Client: A phenylalanine on one strand of my target, a transposase IS200-like domain-containing protein, meets both a helix and a strand of my 70-residue minibinder.

The target is: MDLKPPRMASTHLSLHYHIVFSTKNREPWLSQTHRLRVHEYIGGIIRNMNGVAHAVGGTGDHLHVAAGLRATHCLADVMREVKAESSRWIHEELRLAGFAWQEGYGAFTFAVTDLESVRAYVLNQEEHHRLGTFQEEYMAMLKRGQVAYEERFLW

The starting binder is: MRRRARSLSLRDRLEIARLIERFLRRGGSDIVASVRFKGTKIILGNDDRPPPEPASDEEAFRELLRLLAQ

This is the structural model for those sequences.
């Protein structure tokens, strides 16, 4: 006999992450012909771990994931499972024997009210040629009062 | 007059995402770090261990930006 789990008020405060990771050595393994299948498989891994896959997107060499996770999840364990299972599946089903993920990932939390904007970014793949302007935006972000200091103390 | 803590803007979060992309493309890192800044938890992690509990101040955020800019 099993009681229904109680409704916990904190379940409405699920953790939402925007996660970034990449293929090893900038190899563009995730071609247009493979990309949707890889994204769907990664979404499936997250759901098997009792998470929510809000969006999976990326380019040939990067993955962006918007996910909802529970307080019982350890992000590092989730990412280890995602990378291990997706790599195995990519080797076996897509026959990409040289495929590997780059070590490491980045992630940040977002509020559910930002979900639509984060999803739009995750599904938008045209940002790569802007790396030079990215340096300028980085310095502009520091100057807008987020970090007030001289550049020589930054480096 | 009541002063509210500024949240990290969506634009700034997305720009940090681009910094993270470049950081990872340089070969990844053993660095495991977290910071909480303006209500956003920002994480650099790996598969071997969880990130530490985040610091919540601007100095930790400055250090994260320096790391990402290398």
């Amino acid at each position: 006999m099993d009681l229904k789990p109680p409704r916990m008020a904190s379940t409405h405060l699920s953790l939402h992450y925007h996660i970034v990771f990449s293929t090893k050595n900038r190899e563009p393994w995730l071609s247009q012909t493979h990309r949707l299948r890889v994204h769907e498989y990664i979404g499936g891994i997250i759901r098997n771990m009792n998470g929510v896959a809000h969006a999976v997107g990326g380019t040939g060499d990067h993955l962006h994931v918007a996910a909802g996770l529970r307080a019982t999840h350890c992000l590092a364990d989730v990412m280890r499972e995602v990378k291990a299972e997706s790599s195995r599946w990519i080797h076996e089903e897509l026959r990409l024997a040289g495929f590997a993920w780059q070590e490491g990932y980045g992630a940040f939390t977002f509020a559910v009210t930002d979900l639509e904007s984060v999803r739009a970014y995750v599904l938008n793949q045209e940002e790569h040629h802007r790396l030079g302007t990215f340096q300028e935006e980085y310095m502009a972000m520091l100057k807008r009062g987020q970090v007030a200091y001289e550049e020589r103390f930054l480096w | 007059m009541r002063r509210r803590a500024r949240s990290l803007s969506l634009r700034d979060r997305l720009e940090i995402a681009r910094l993270i992309e470049r950081f990872l493309r340089r070969g990844g890192s053993d660095i495991v770090a977290s910071v909480r800044f303006k209500g956003t938890k920002i994480i650099l992690g790996n598969d071997d261990r969880p990130p530490p509990e985040p610091a919540s101040d601007e100095e930790a955020f400055r250090e994260l930006l320096r790391l990402l800019a290398q």

Consultant: That is target Phe108, on the strand that pairs with your binder's second strand. All structures and binding changes here come from computed assessments of predicted interfaces, not from measurement. Each step makes swaps in the binder and is compared with the reference, the best design so far.

Client: What about Ala17Val + Ser29Ile? Ala17, in the first helix, rests on target Phe108; loop residue Ser29 grazes target Glu103.

Consultant: Predicted affinity decreases sharply, and no reliable bound arrangement emerges. Branched valine may crowd a tight spot, but either swap could be responsible.

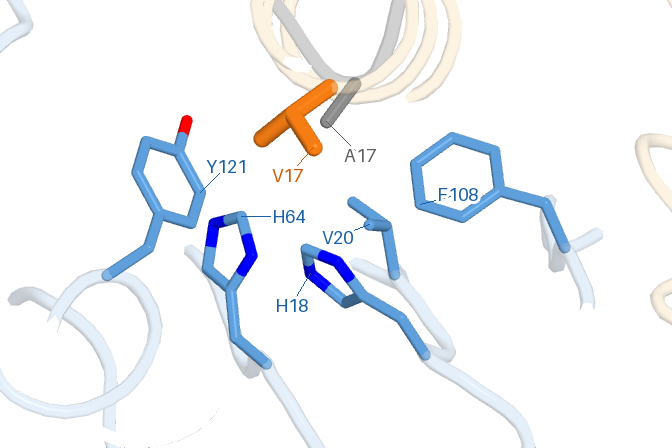
Ala17Val overlaid on the earlier pose, with the old side chain gray, the new one orange, and target His18, Val20 and Phe108 blue. The close-ups each come from a single predicted structure, whose polar contacts are dashed; the text follows the consensus of the predictions, so the two can differ.

Client: And Arg11Ser? This first-helix arginine forms a salt bridge with target Glu137, near target Arg144.

Consultant: Computed binding holds about steady. Serine makes no lasting contact, so losing an attraction and a repulsion together may balance out.

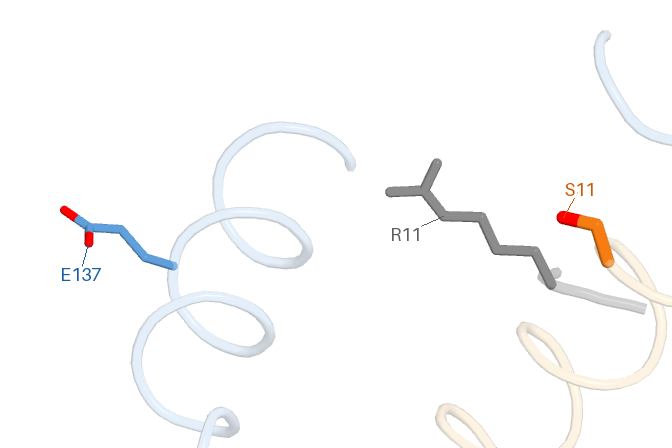
Arg11Ser beside target Glu137.

Client: Arg18, further along, sits near the like charge of target Arg130. What does Arg18Met do?

Consultant: It is predicted to impair binding severely, leaving the binder's placement uncertain. This position may need a polar side chain, despite the apparent repulsion.

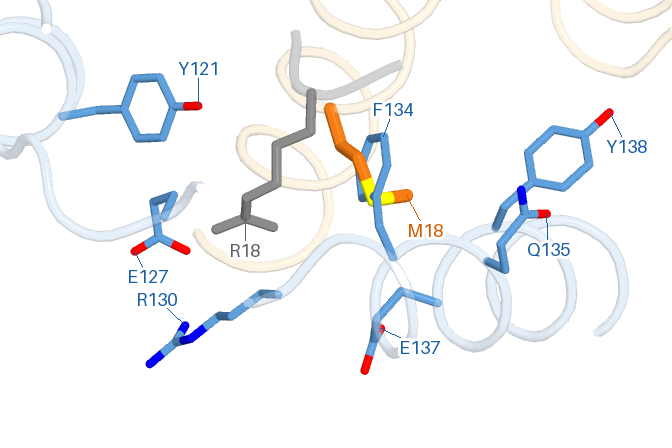
Arg18Met overlaid on the earlier pose, near target Tyr121, Arg130 and Phe134.

Client: How about Leu8Ala + Leu10Tyr? Loop residue Leu8 has no stable partner, while helical Leu10 lies against target Ser117.

Consultant: Computed binding goes down. The binder shifts, with Ala8 just brushing target Asp114 and Tyr10 target Ser117. The ring may fit less well than leucine, though the swaps aren't separated.

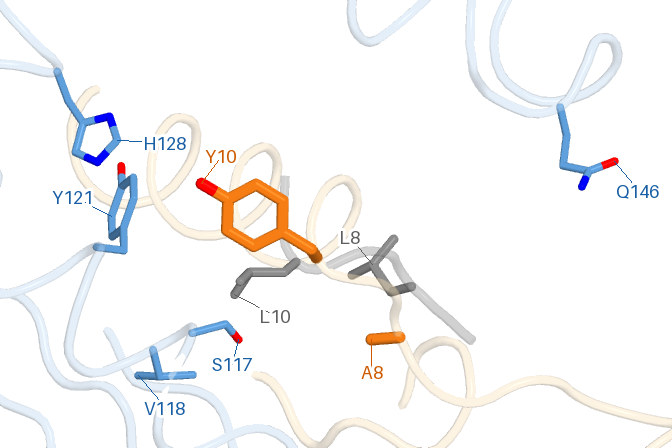
Leu8Ala + Leu10Tyr with target Ser117, Val118 and Tyr121.

Client: Arg22His changes a first-helix residue that hardly reaches target Gln135. What happens?

Consultant: Predicted affinity is essentially unchanged. Histidine finds no steady partner, suggesting this position contributes little. The starting design remains the reference.

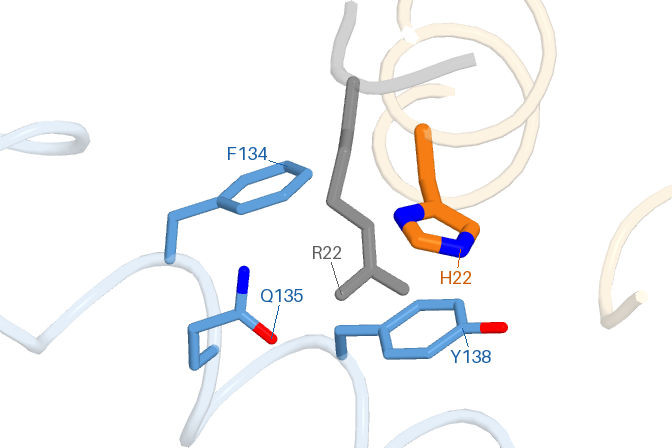
Arg22His near target Phe134, Gln135 and Tyr138.

Client: And Leu14Phe, where the same helix meets target Tyr121?

Consultant: That is predicted to boost binding, and becomes the reference. Phe14 contacts target His18 and Val118 as well as Tyr121, and binder Glu21 gains a hydrogen bond to target His129. The larger ring probably fills this partly aromatic patch more completely.

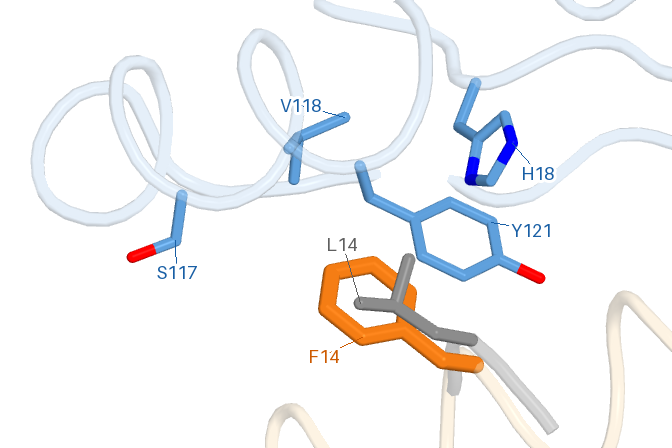
Leu14Phe among target His18, Val118 and Tyr121.

Client: Next is Gly27Ser + Ile43Thr. Loop residue Gly27 skims target Gln102; Ile43, on the second strand, has packing and backbone hydrogen bonding with target Ala107.

Consultant: Computed binding goes down steeply, with no dependable pose. Threonine may weaken hydrophobic packing, or the loop may need glycine's flexibility.

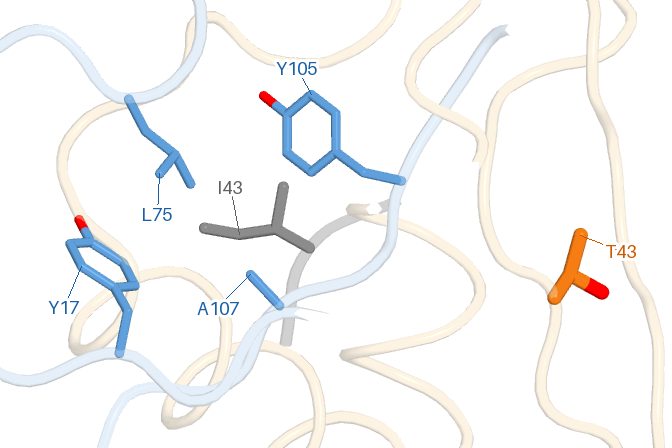
Ile43Thr overlaid on the earlier pose, near target Tyr17, Tyr105 and Ala107.

Client: Its neighbor Leu44 lightly touches target Tyr105 and Gly106. What of Leu44Phe?

Consultant: Predicted affinity decreases greatly. The ring makes the same faint contacts, while binder Phe14 loses target His18. The contacts don't readily explain so large a drop.

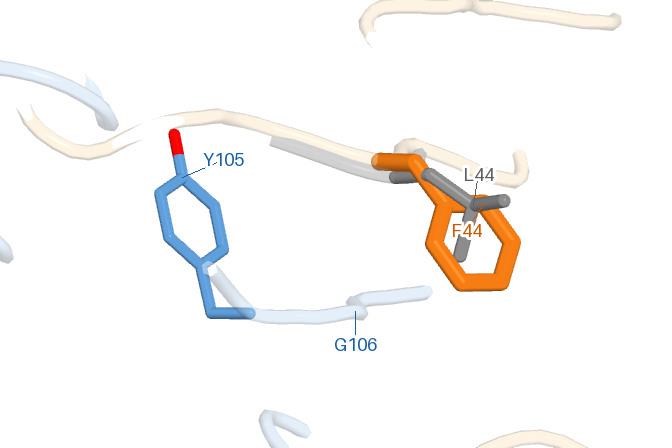
Leu44Phe beside target Tyr105 and Gly106.

Client: And Thr40Asn + Leu65Arg? Strand residue Thr40 leans on target Phe108, and Leu65, in the second helix, on target Phe153.

Consultant: The pair is predicted to diminish binding drastically, and no trustworthy pose remains. Greater polarity against these aromatic rings is a plausible cause, though neither swap can be singled out.

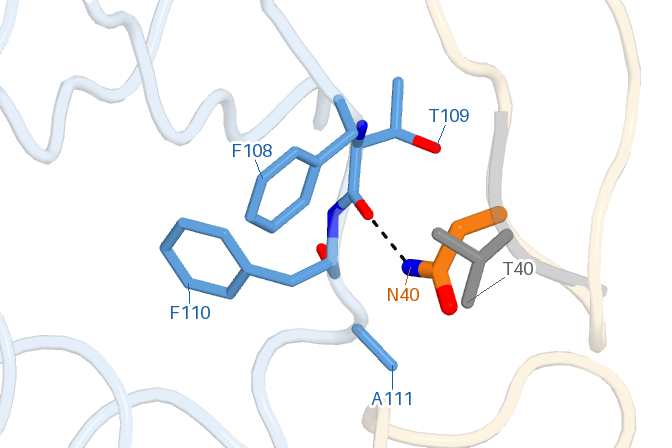
Thr40Asn with target Phe108, Thr109 and Phe110.

Client: What about Leu19Glu + Pro51Lys? Helical Leu19 grazes target Met139 and Tyr149; loop residue Pro51 grazes target Ala76 and Tyr105.

Consultant: Computed binding goes far down. Glu19 holds no contact, and Lys51 only brushes target Leu75. Charges may be unwelcome beside these largely nonpolar surfaces, or the loop may miss proline's stiffness.

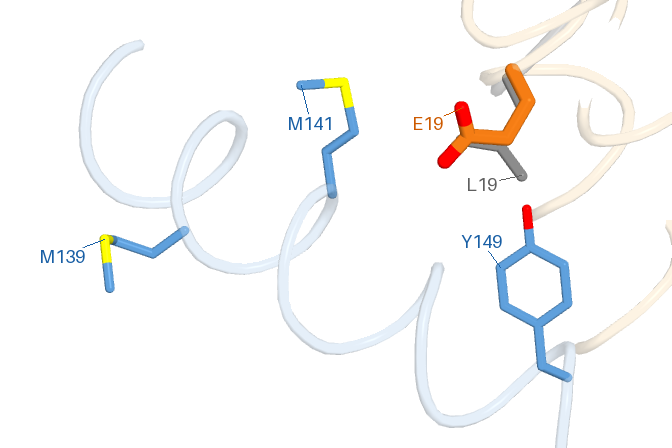
Leu19Glu near target Met139, Met141 and Tyr149.

Client: Strand residue Gly45 shares a backbone hydrogen bond with target Tyr105. How does Gly45Leu fare?

Consultant: It is predicted to impair binding heavily. Leucine keeps that bond and adds packing against the tyrosine, while binder Arg13 loses its hydrogen bond to target Thr109. Accommodating a side chain here may strain the fit elsewhere.

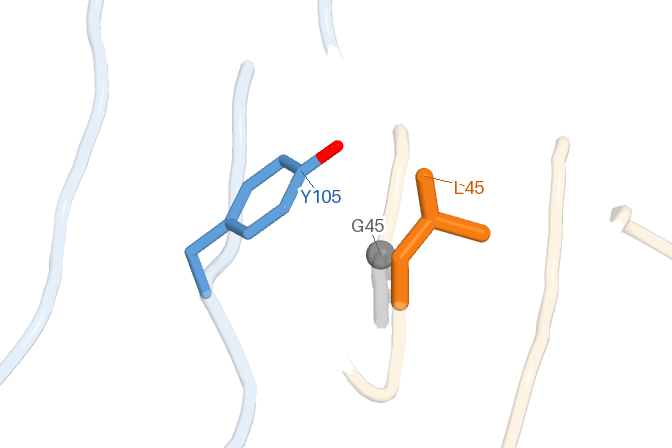
Gly45Leu beside target Tyr105.

Client: Arg6Ala + Asn46Pro changes two loops. Arg6 has no regular partner, and Asn46 just reaches target Ala76 and Tyr105.

Consultant: Predicted affinity increases, and both swaps join Phe14 in the reference. Ala6 stays free, Pro46 skims target Tyr105, and binder Arg4 now lies against target Trp155. Proline might steady the strand's exit, but this step cannot assign credit.

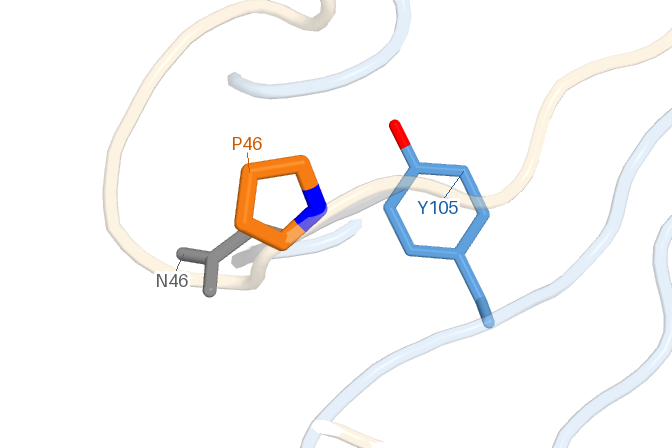
Asn46Pro beside target Tyr105.

Client: And Glu15Leu? This first-helix glutamate currently forms a salt bridge with target Arg152.

Consultant: Computed binding stays about level, so the reference stands. Leucine nestles against target Glu137, Tyr138 and Met141, while binder Asp12 switches its salt bridge from target Arg152 to Arg144. New packing may simply offset lost charge pairing.

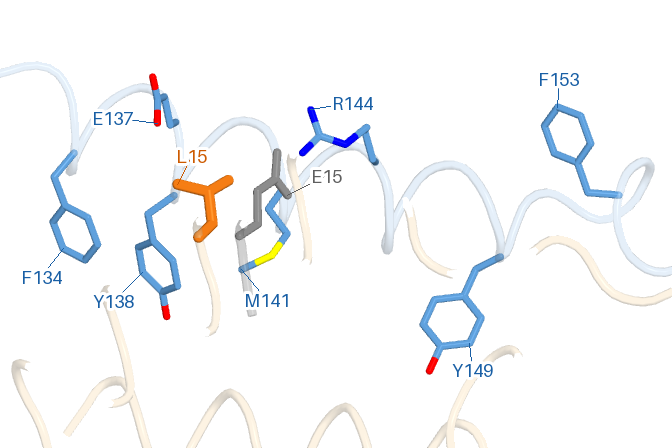
Glu15Leu among target Glu137, Tyr138 and Met141.

Client: What about Arg13Lys + Arg18Glu in that helix? Arg13 touches target Phe108 and Phe110 and pairs with Asp114. Arg18 hydrogen-bonds to target Tyr121, Gln125 and His129, and contacts His128 and Phe134.

Consultant: Predicted affinity hardly moves, and neither is kept. Lys13 retains only target Phe108, while Glu18 hydrogen-bonds to target Tyr121 and His128. Given the earlier methionine result, polarity may matter more than charge sign at binder position 18.

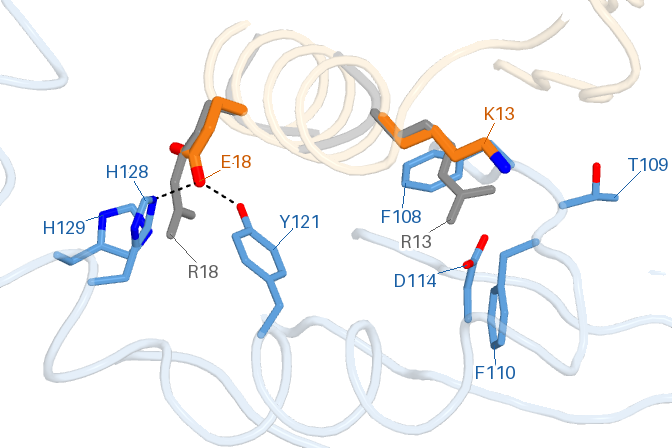
Arg13Lys + Arg18Glu with target Phe108, Asp114, Tyr121 and His128.

Client: And Arg25Trp + Pro50Tyr? Helical Arg25 has a salt bridge to target Asp61, plus packing and a backbone hydrogen bond with target Arg26. Loop residue Pro50 brushes target Cys74 and Ala76.

Consultant: Together they are predicted to diminish binding. Trp25 lies against target Arg26 and His129; Tyr50 contacts target Cys74 and Ala76 and hydrogen-bonds to Asp77. These gains may not repay losing the salt bridge, the proline, or both.

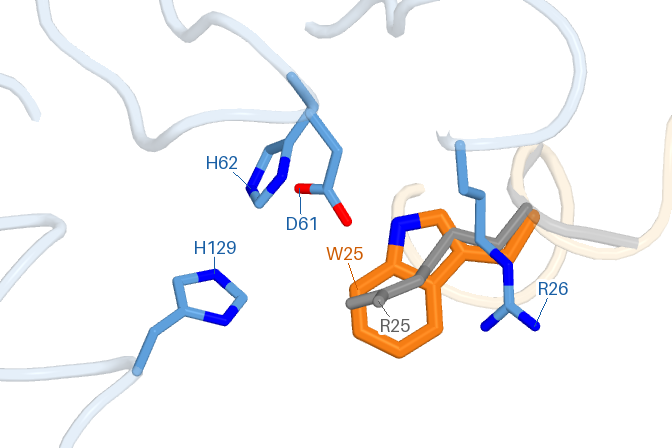
Arg25Trp near target Arg26, Asp61 and His129.

Client: Ile42, on the second strand, sits against target Phe108. What does Ile42Leu do?

Consultant: Computed binding goes down. Leucine still meets that ring, but the binder's Arg4 and Asp12 lose target Trp155 and Arg152, respectively. Isoleucine's branching near the backbone probably suits a strand better.

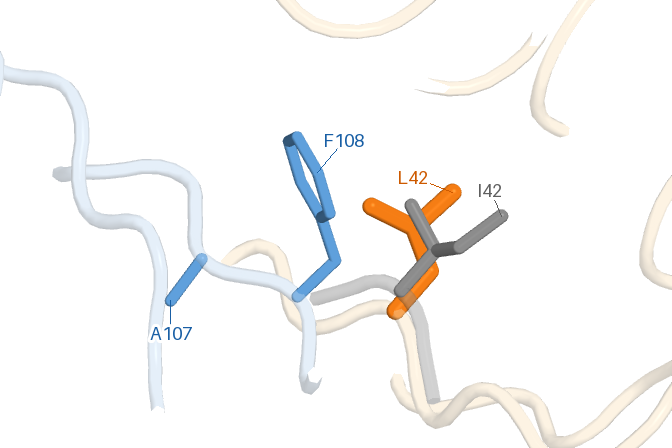
Ile42Leu beside target Ala107 and Phe108.

Client: How about Leu10Phe? Leu10 now rests on target Asp114 and Ser117.

Consultant: Predicted affinity decreases sharply. Of those two, phenylalanine keeps only Ser117. Alongside the tyrosine variant, this suggests aromatic rings fit poorly here.

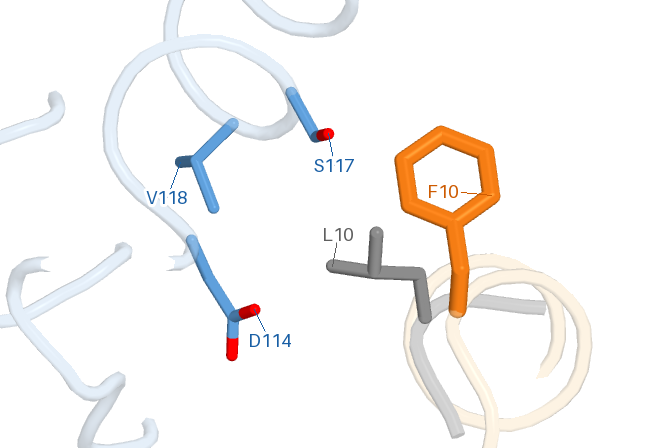
Leu10Phe with target Asp114, Ser117 and Val118.

Client: And Pro50Phe, at the loop position grazing target Cys74 and Ala76?

Consultant: It is predicted to impair binding greatly. The ring settles on target Cys74, but binder Arg62 and Arg66 lose their salt bridges to target Glu150. The Arg62 bridge also disappears in the Tyr50 variant, so proline may help position the second helix.

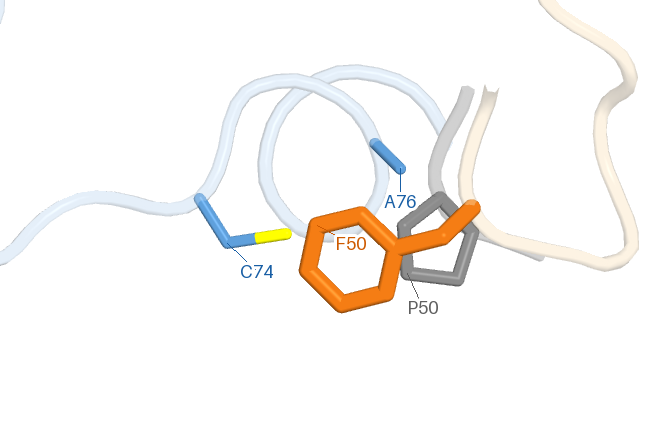
Pro50Phe near target Cys74 and Ala76.

Client: Which design comes out best overall?

Consultant: Arg6Ala + Leu14Phe + Asn46Pro, which is predicted to improve binding over the start and has a confidently modelled interface.

Its sequence is: MRRRAASLSLRDRFEIARLIERFLRRGGSDIVASVRFKGTKIILGPDDRPPPEPASDEEAFRELLRLLAQ

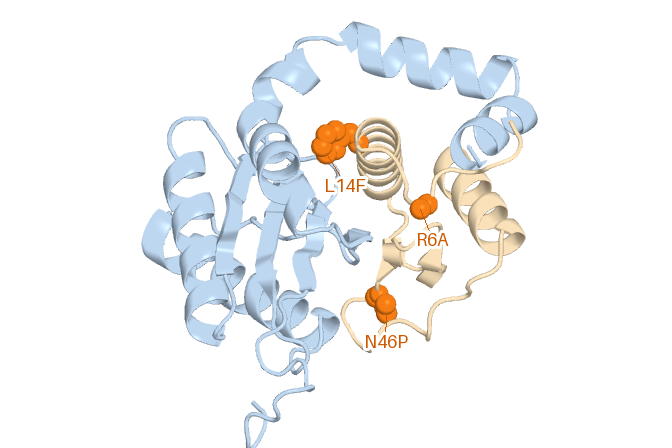
The final complex, with the target pale blue, the binder pale orange, and the side chains changed by Arg6Ala + Leu14Phe + Asn46Pro as orange spheres.

Client: So what does this target want from a binder?

Consultant: The predictions favor a paired strand beside a closely fitted helix. Binder Lys41, Ile43 and Gly45 make backbone hydrogen bonds with target Thr109, Ala107 and Tyr105, and that strand does best keeping Ile42, Leu44 and Gly45. Binder Ala17, Ile20 and Ile42 cover target Phe108 with nonpolar side chains, while binder Ile16, Phe37, Phe61 and Leu65 surround target Phe153.

On the binder's first helix, they favor an aromatic ring at 14, leucine at 10 and a hydrogen-bonding side chain at 18. The best design also keeps salt bridges from binder Arg25 to target Asp61, and from binder Arg62 and Arg66 to target Glu150. In the binder's loops, proline is favored at 50, and at 46 in combination with Ala6.

Avoid extra bulk on the pairing strand, rings at binder positions 10 and 50, and, more tentatively, charges at 19 and 65. Added contact alone does not reliably raise predicted affinity.